The target is a HAD family hydrolase from Hyphomicrobiales, possibly a single domain of it: MPRKVVDTLILDLDNTLFDWFAVWYASFEPIYREILKQTGRAEAEIQAEIQNVHRTRRTSEYTFLLEEIEALADSRQRGDIRAKFRDAIELSRQGRDLNLKLYPSVFRSLWRIKDQGTKIVAYTESMAFYSAYRLKRFGLDGVIDIMFSPEDHDMPSGVSVDSMRRLPEEF

The starting binder is a nanobody, numbered sequentially along its chain: QVQLVESGGALVQPGGSLRLSCAASGFSSSLAPYRWYRQAPGKEREWVAGMMQFFGITSYEDSVKGRFTISRDDARNTVYLQMNSLKPEDTAVYYCNVILGGNYWGQGTQVTVSS

A model of the two together, with the target as the first chain:
Amino acid sequence: MPRKVVDTLILDLDNTLFDWFAVWYASFEPIYREILKQTGRAEAEIQAEIQNVHRTRRTSEYTFLLEEIEALADSRQRGDIRAKFRDAIELSRQGRDLNLKLYPSVFRSLWRIKDQGTKIVAYTESMAFYSAYRLKRFGLDGVIDIMFSPEDHDMPSGVSVDSMRRLPEEF
Amino acid sequence: QVQLVESGGALVQPGGSLRLSCAASGFSSSLAPYRWYRQAPGKEREWVAGMMQFFGITSYEDSVKGRFTISRDDARNTVYLQMNSLKPEDTAVYYCNVILGGNYWGQGTQVTVSS
Repeated sequence: MPRKVVDTLILDLDNTLFDWFAVWYASFEPIYREILKQTGRAEAEIQAEIQNVHRTRRTSEYTFLLEEIEALADSRQRGDIRAKFRDAIELSRQGRDLNLKLYPSVFRSLWRIKDQGTKIVAYTESMAFYSAYRLKRFGLDGVIDIMFSPEDHDMPSGVSVDSMRRLPEEF
Repeated sequence: QVQLVESGGALVQPGGSLRLSCAASGFSSSLAPYRWYRQAPGKEREWVAGMMQFFGITSYEDSVKGRFTISRDDARNTVYLQMNSLKPEDTAVYYCNVILGGNYWGQGTQVTVSS
């Protein structure tokens, strides 16, 4: 009998299985525009603040961005972030849901590989929380045998669960 | 009007280098992701490289990592793909793309790697 050629497939999740850039832009852009609207500040100033938070937290998918932008400190003190960003957060969620799709043939191809007895190992630079959600959304939660990802961030001091951007299946 | 115009595609020998350019006009955004895709004859269009200028982040498809480099000249609103150590498998039409609420594509430029 011929032997299998490959026992293990190692793959990068982001942009290999789905268009991570499209998902990111669709989910981030409404939030970014609302920050500009609510603060009235110059785009360059807001960009620098966001870049600093993302650099410090080492991720562009930072759940607690709205809680750490200094330009929103007064709104956080007043407790009105949730109300002011409600529509933007919903648009962000909708944009993510519309764009979070596997590339053509990926689902069928991975299941064929799995059926041949190949172990599938995935890695991602996305937080484990988001990555687990994405796998389940794709129907791949029984296909990937091992996933390597960065750890999720601890909740910052003074932040409530209600101020987080929700993932549909995990919060 | 958003326009993307690719240039720099050529016939090159294996092991050679080539730099593609994508001149962008009709918009100004530091947030927008830029990507390069390619399509070989009889194959689907595939992602090659991408960047988010906003964060200085670049990403590459595995087969081109270490050989291809995406970059941008902000002053000229132009995105580049530097392709080194070219292989016959890199032969394709290369497309520039930007995301601005929707996908915008250039016309493509032909790269042929052959002896």

All structures and binding changes here are a model's predictions, not experimental observations.

In our computational screen, P33->R + F54->Y is predicted to weaken binding greatly. The mutant has no reliable pose. In the starting binder, P33 of CDR1 lies against the target's F21, W24 and Y25, while F54 of CDR2 contacts its F28, Y32, Q47 and I50. A charge or a hydroxyl may be hard to bury among these largely nonpolar residues, though either substitution could be responsible.

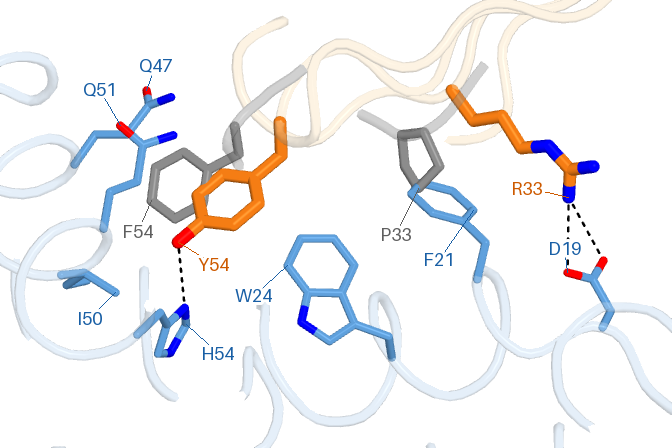
F54->Y and P33->R near target F21, W24 and I50, with old side chains in gray, new ones in orange and target residues in blue. Each close-up shows one of several predicted models, with close polar atoms joined by dashes; the discussion ignores those that don't recur across predictions.

The R35->I + F54->W mutant shows far poorer predicted binding. Again the model cannot place the binder with confidence. R35, in CDR1, forms a salt bridge with target D19, which isoleucine cannot do, and tryptophan may be too bulky for the space F54 fills.

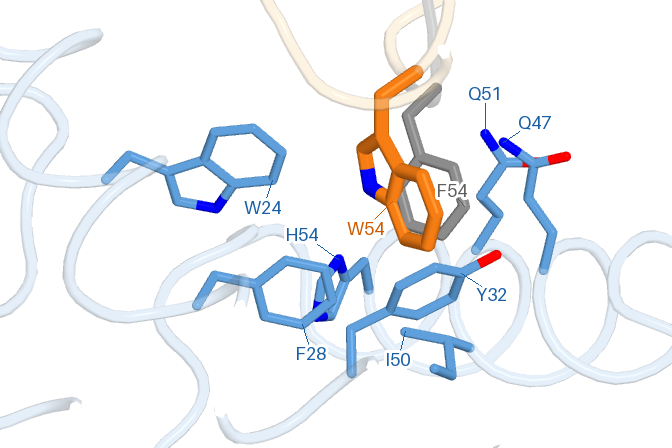
F54->W beside target W24, F28, Y32 and I50.

With S30->R + I57->E, the binder is expected to hold the target less firmly. In CDR1, position 30 trades a hydrogen bond to target Q47 for a salt bridge with E43, while position 57 in CDR2 remains peripheral. The pose shifts, adding CDR1 contacts with target Y25 but taking the binder's P33 and R35 off F21. A new salt bridge need not mean a better interface.

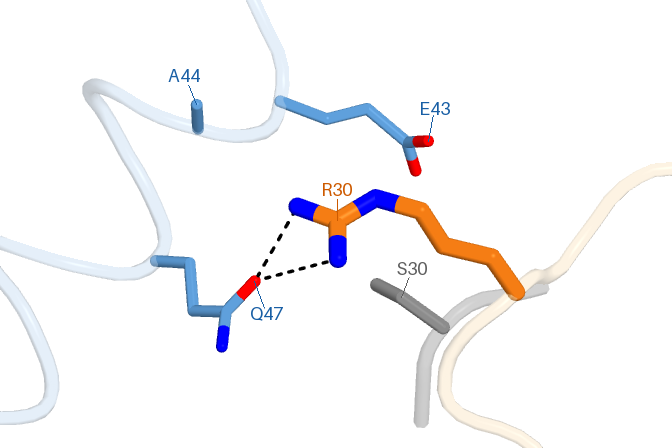
S30->R near target E43 and Q47, with the old binder laid onto the new pose.

Basically, F54->M + G101->V leaves predicted binding about where it was. M54 keeps the contacts with target Y32 and Q47 and the backbone hydrogen bond to Q51, but loses F28 and I50. V101, in CDR3, finds no lasting partner. An aromatic ring at 54 appears dispensable, and the starting sequence remains the working design.

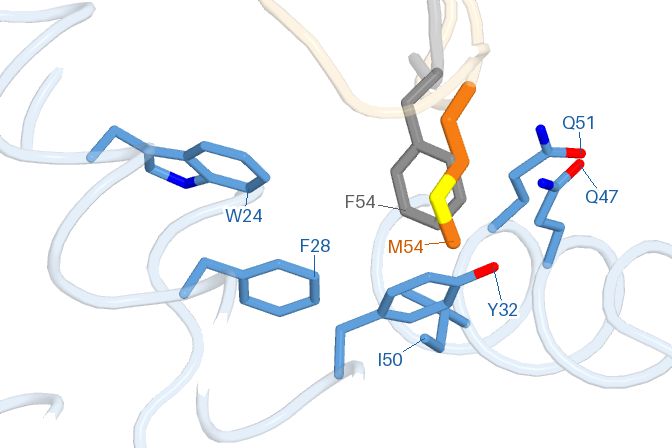
F54->M among target F28, Y32, Q47 and Q51.

R35->N + S59->W in the binder likely gives poorer binding than the working design, according to the model. The short, neutral N35 loses both the salt bridge to target D19 and the contact with F21. W59, in CDR2, rests on F21 as serine did, but the pose moves and the binder's P33 and framework W47 leave that ring. Losing the charge pair is a plausible cause, although the larger residue at 59 could contribute.

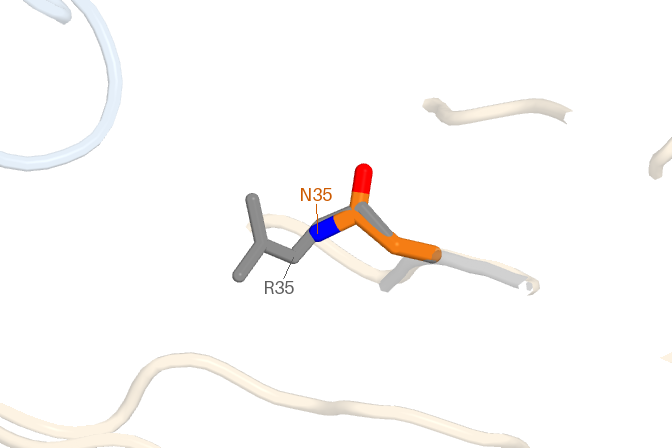
R35->N, with the old binder laid onto the new pose and no target residue close enough to draw.

L31->M + M52->I, within the binding region, is predicted to favor binding. M31 in CDR1 keeps target F28 and Y32, gives up Y25 and E29, and reaches Q47. I52 in CDR2 meets the same W20, F21 and W24 that methionine did. A branched, less flexible side chain may fit these rings better, but the contacts do not reveal which substitution helps. Both enter the working design.

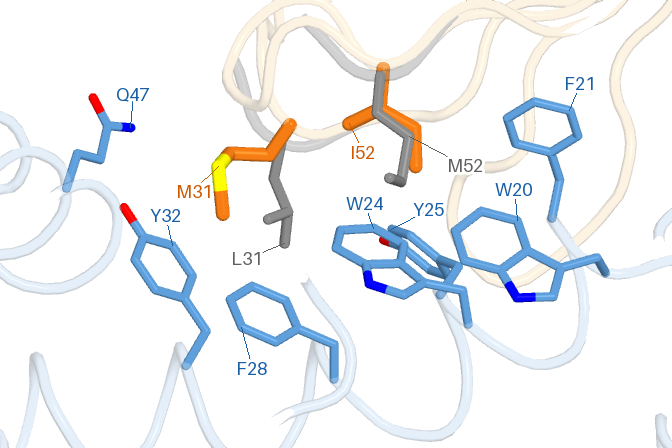
L31->M and M52->I against target W20, F21, W24, F28 and Y32.

In our screen, P33->A + M51->I is predicted to weaken binding. Proline sits against target F21, W24 and Y25, whereas alanine only brushes F21 and W24. Binder position 51, in CDR2, hardly reaches the target with either side chain. Although the binder's S30 gains hydrogen bonds to E43 and Q47, the likeliest reading is that alanine leaves an aromatic patch underfilled.

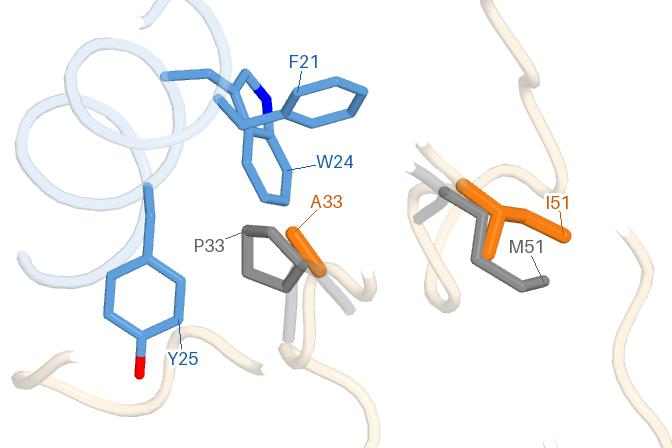
P33->A and M51->I near target F21, W24 and Y25.

The A32->V + F55->N mutant shows better predicted binding. In CDR1, valine reaches target Y25, where alanine had no stable contact. In CDR2, F55 lay against target W24, F28, I50 and H54; asparagine instead forms a hydrogen bond to H54, and the binder's F54 takes up W24 and I50. The pair is carried forward, and suggests that the histidine suits a polar partner when a neighbor covers the nonpolar surface.

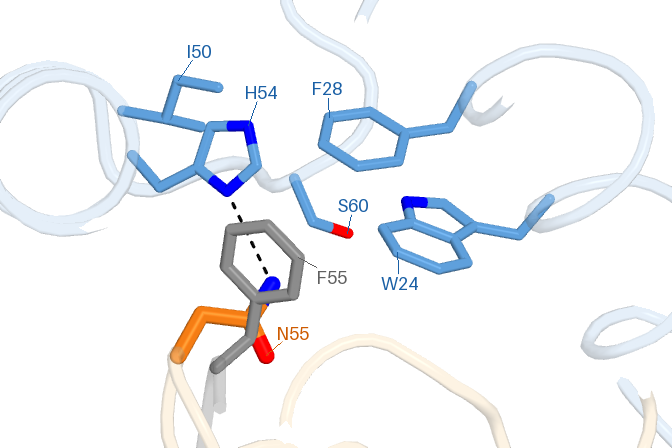
F55->N beside target W24, I50 and H54.

With F54->T + G101->F, the binder is expected to hold the target far less firmly. F54 lies against target W24, I50 and Q51, with a backbone hydrogen bond to Q51, while T54 only grazes the site. F101 makes little contact with target Y25 and E29. Threonine is probably too small and polar to replace the lost packing.

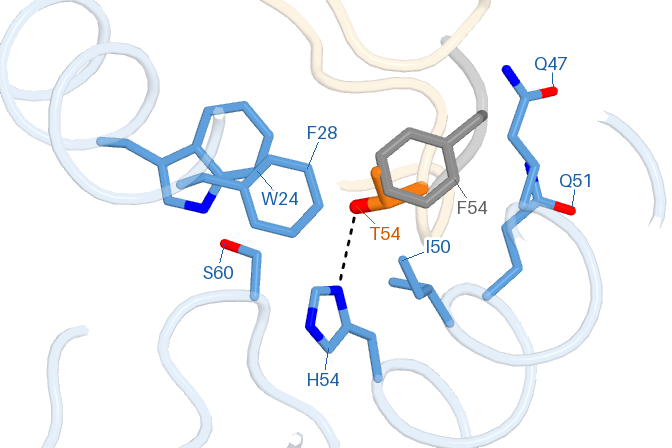
F54->T facing target W24, I50 and Q51.

Basically, F54->M + I99->L pushes predicted binding neither up nor down. M54 lies against target W24, F28, Q47 and I50 and preserves the backbone bond to Q51. In CDR3, L99 keeps target F21 and A22 but lets go of Y25. Methionine again looks like an adequate nonpolar substitute at 54, but the working design stays as it is.

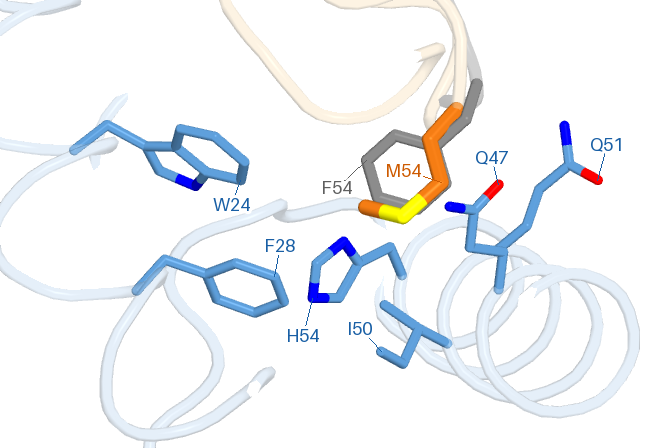
F54->M among target W24, F28, Q47 and I50.

I52->Y + I57->S in the binder likely gives much poorer binding than the working design, as modelled. No dependable pose emerges. I57 has only glancing contacts, whereas I52 sits against target W20, F21 and W24, so suspicion falls on the tyrosine, whose rigid ring may not fit there.

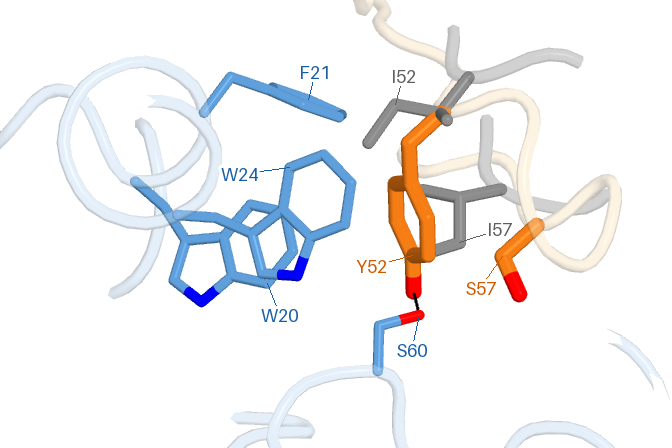
I52->Y and I57->S near target W20, F21, W24 and S60.

R35->Y + G50->I + F54->N, within the binding region, is predicted to disfavor binding strongly. The mutant's placement is uncertain, so we can reason only from the old contacts. It removes the charge that pairs with target D19, adds a side chain in CDR2 where glycine skims target F21, and puts an amide in place of the ring against target W24 and I50. Any of these could hurt.

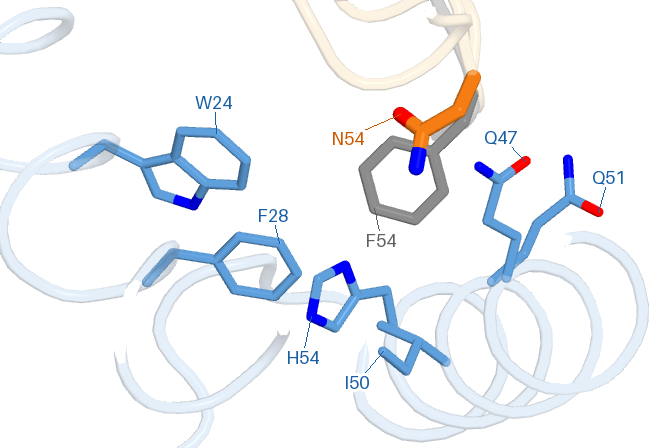
F54->N near target W24, I50 and Q51, with the mutant laid onto the earlier design's pose.

In our computational screen, I52->F + G101->N is predicted to weaken binding sharply. F52 retains target W24 but loses W20 and F21, and N101 makes no consistent contact. As with tyrosine, a larger aromatic residue at 52 accompanies a large loss, which suggests that these target rings prefer an aliphatic partner here.

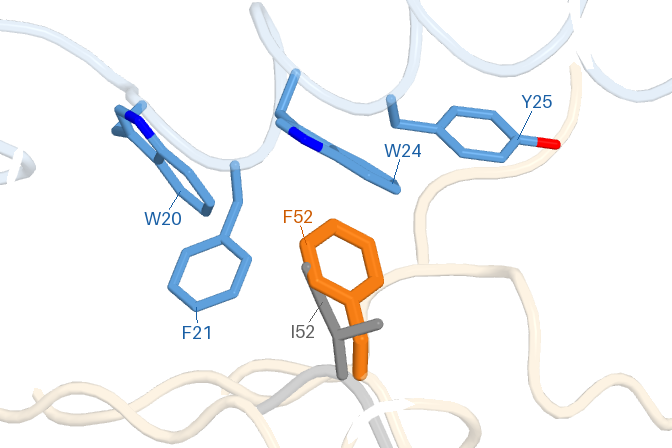
I52->F beside target W20, F21 and W24.

The R35->Y + I57->T + L100->F mutant shows much poorer predicted binding. The model settles on no trustworthy pose. The binder's I57 and CDR3 residue L100 touch the target only lightly, so the simplest inference is that tyrosine cannot replace arginine as the partner of target D19.

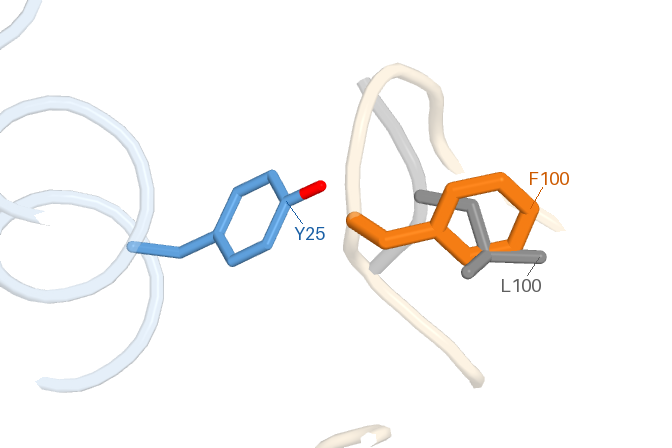
L100->F near target Y25, with the mutant laid onto the earlier design's pose.

With P33->I + I52->L + F54->I, the binder is expected to hold the target more firmly. I33 adds target W24 to the F21 and Y25 that proline now contacts, and L52 keeps W20, F21 and W24. I54 retains target W24 and I50 and gains Y32 and Q47, though it loses the backbone bond to Q51. The binder's M31 also reaches W24, while its V32 leaves Y25. Aliphatic side chains seem to fit well around W24, but no single substitution can take the credit. All three join the working design.

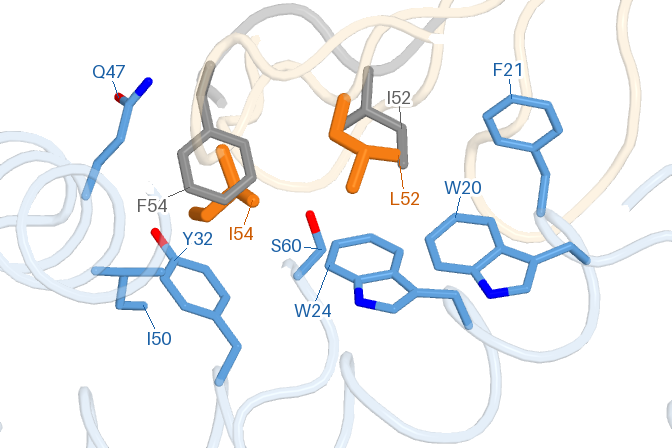
F54->I and I52->L against target W20, F21, W24, Y32 and I50.

Basically, R35->F + G56->N + I57->Q pushes predicted binding steeply downward. The pose cannot be assigned with any certainty. Phenylalanine offers target D19 no charge partner. The CDR2 substitutions may add to the cost, since I57 now rests on target H54 and glycine at 56 may allow a backbone shape the loop needs.

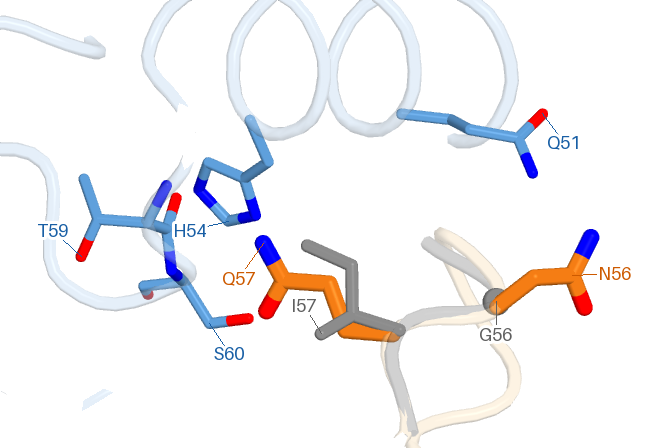
I57->Q and G56->N near target Q51 and H54, with the mutant laid onto the earlier design's pose.

S29->R + G50->F in the binder likely gives far poorer binding than the working design, by the model's estimate. R29, in CDR1, only skims target E43 and Q47. F50 does reach target F21, but the binder's R35 loses its salt bridge to D19 and its S30 loses hold of Q47. The added ring may wedge the surfaces apart, disrupting contacts elsewhere.

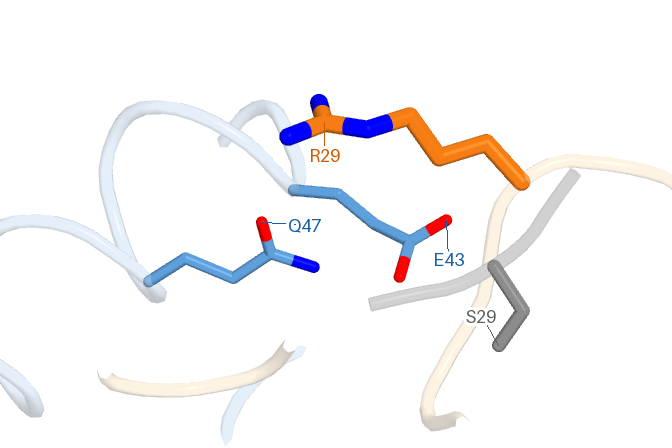
S29->R near target E43 and Q47.

The best design overall carries L31->M + A32->V + P33->I + M52->L + F54->I + F55->N relative to the start. It has a confidently modelled interface and is predicted to bind far better. Its sequence is: QVQLVESGGALVQPGGSLRLSCAASGFSSSMVIYRWYRQAPGKEREWVAGMLQINGITSYEDSVKGRFTISRDDARNTVYLQMNSLKPEDTAVYYCNVILGGNYWGQGTQVTVSS

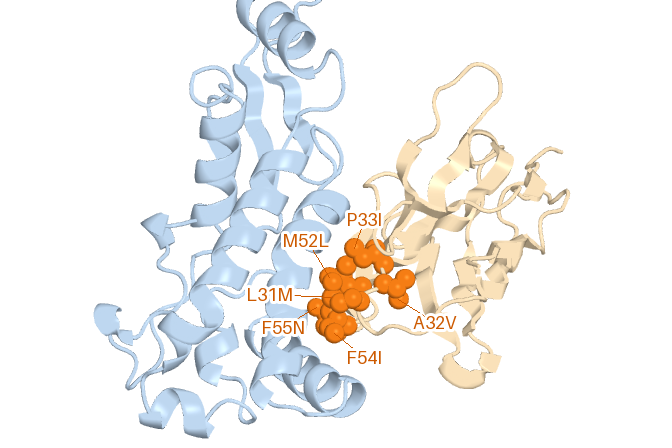
The final complex, with the target in pale blue, the binder in pale orange and side chains that differ from the start as orange spheres.

For this target, the predictions favor medium-sized nonpolar side chains against its helical aromatic surface of W20, F21, W24, Y25, F28 and Y32. The binder's M31, I33, L52 and I54 cover that surface, helped by W47 and I99 on F21. Position 52 does best with leucine or isoleucine. Position 54 accommodates isoleucine, methionine or phenylalanine.

Around this core, the predictions favor well-placed polar partners. Keep the binder's R35 for target D19, since every mutant replacing it fares worse. The binder's S30 hydrogen-bonds to target E43 and Q47, its N55 to H54, S60 and Q51, and its framework K65 pairs with target E125.

The predictions disfavor aromatic rings at binder position 52, alanine or arginine at 33, bulk in place of G50, and small polar residues, tyrosine or tryptophan at 54. Arginine at 29 or 30 brings no predicted gain despite the nearby target E43. Because every mutant combines substitutions, these preferences are inferred from patterns rather than isolated effects.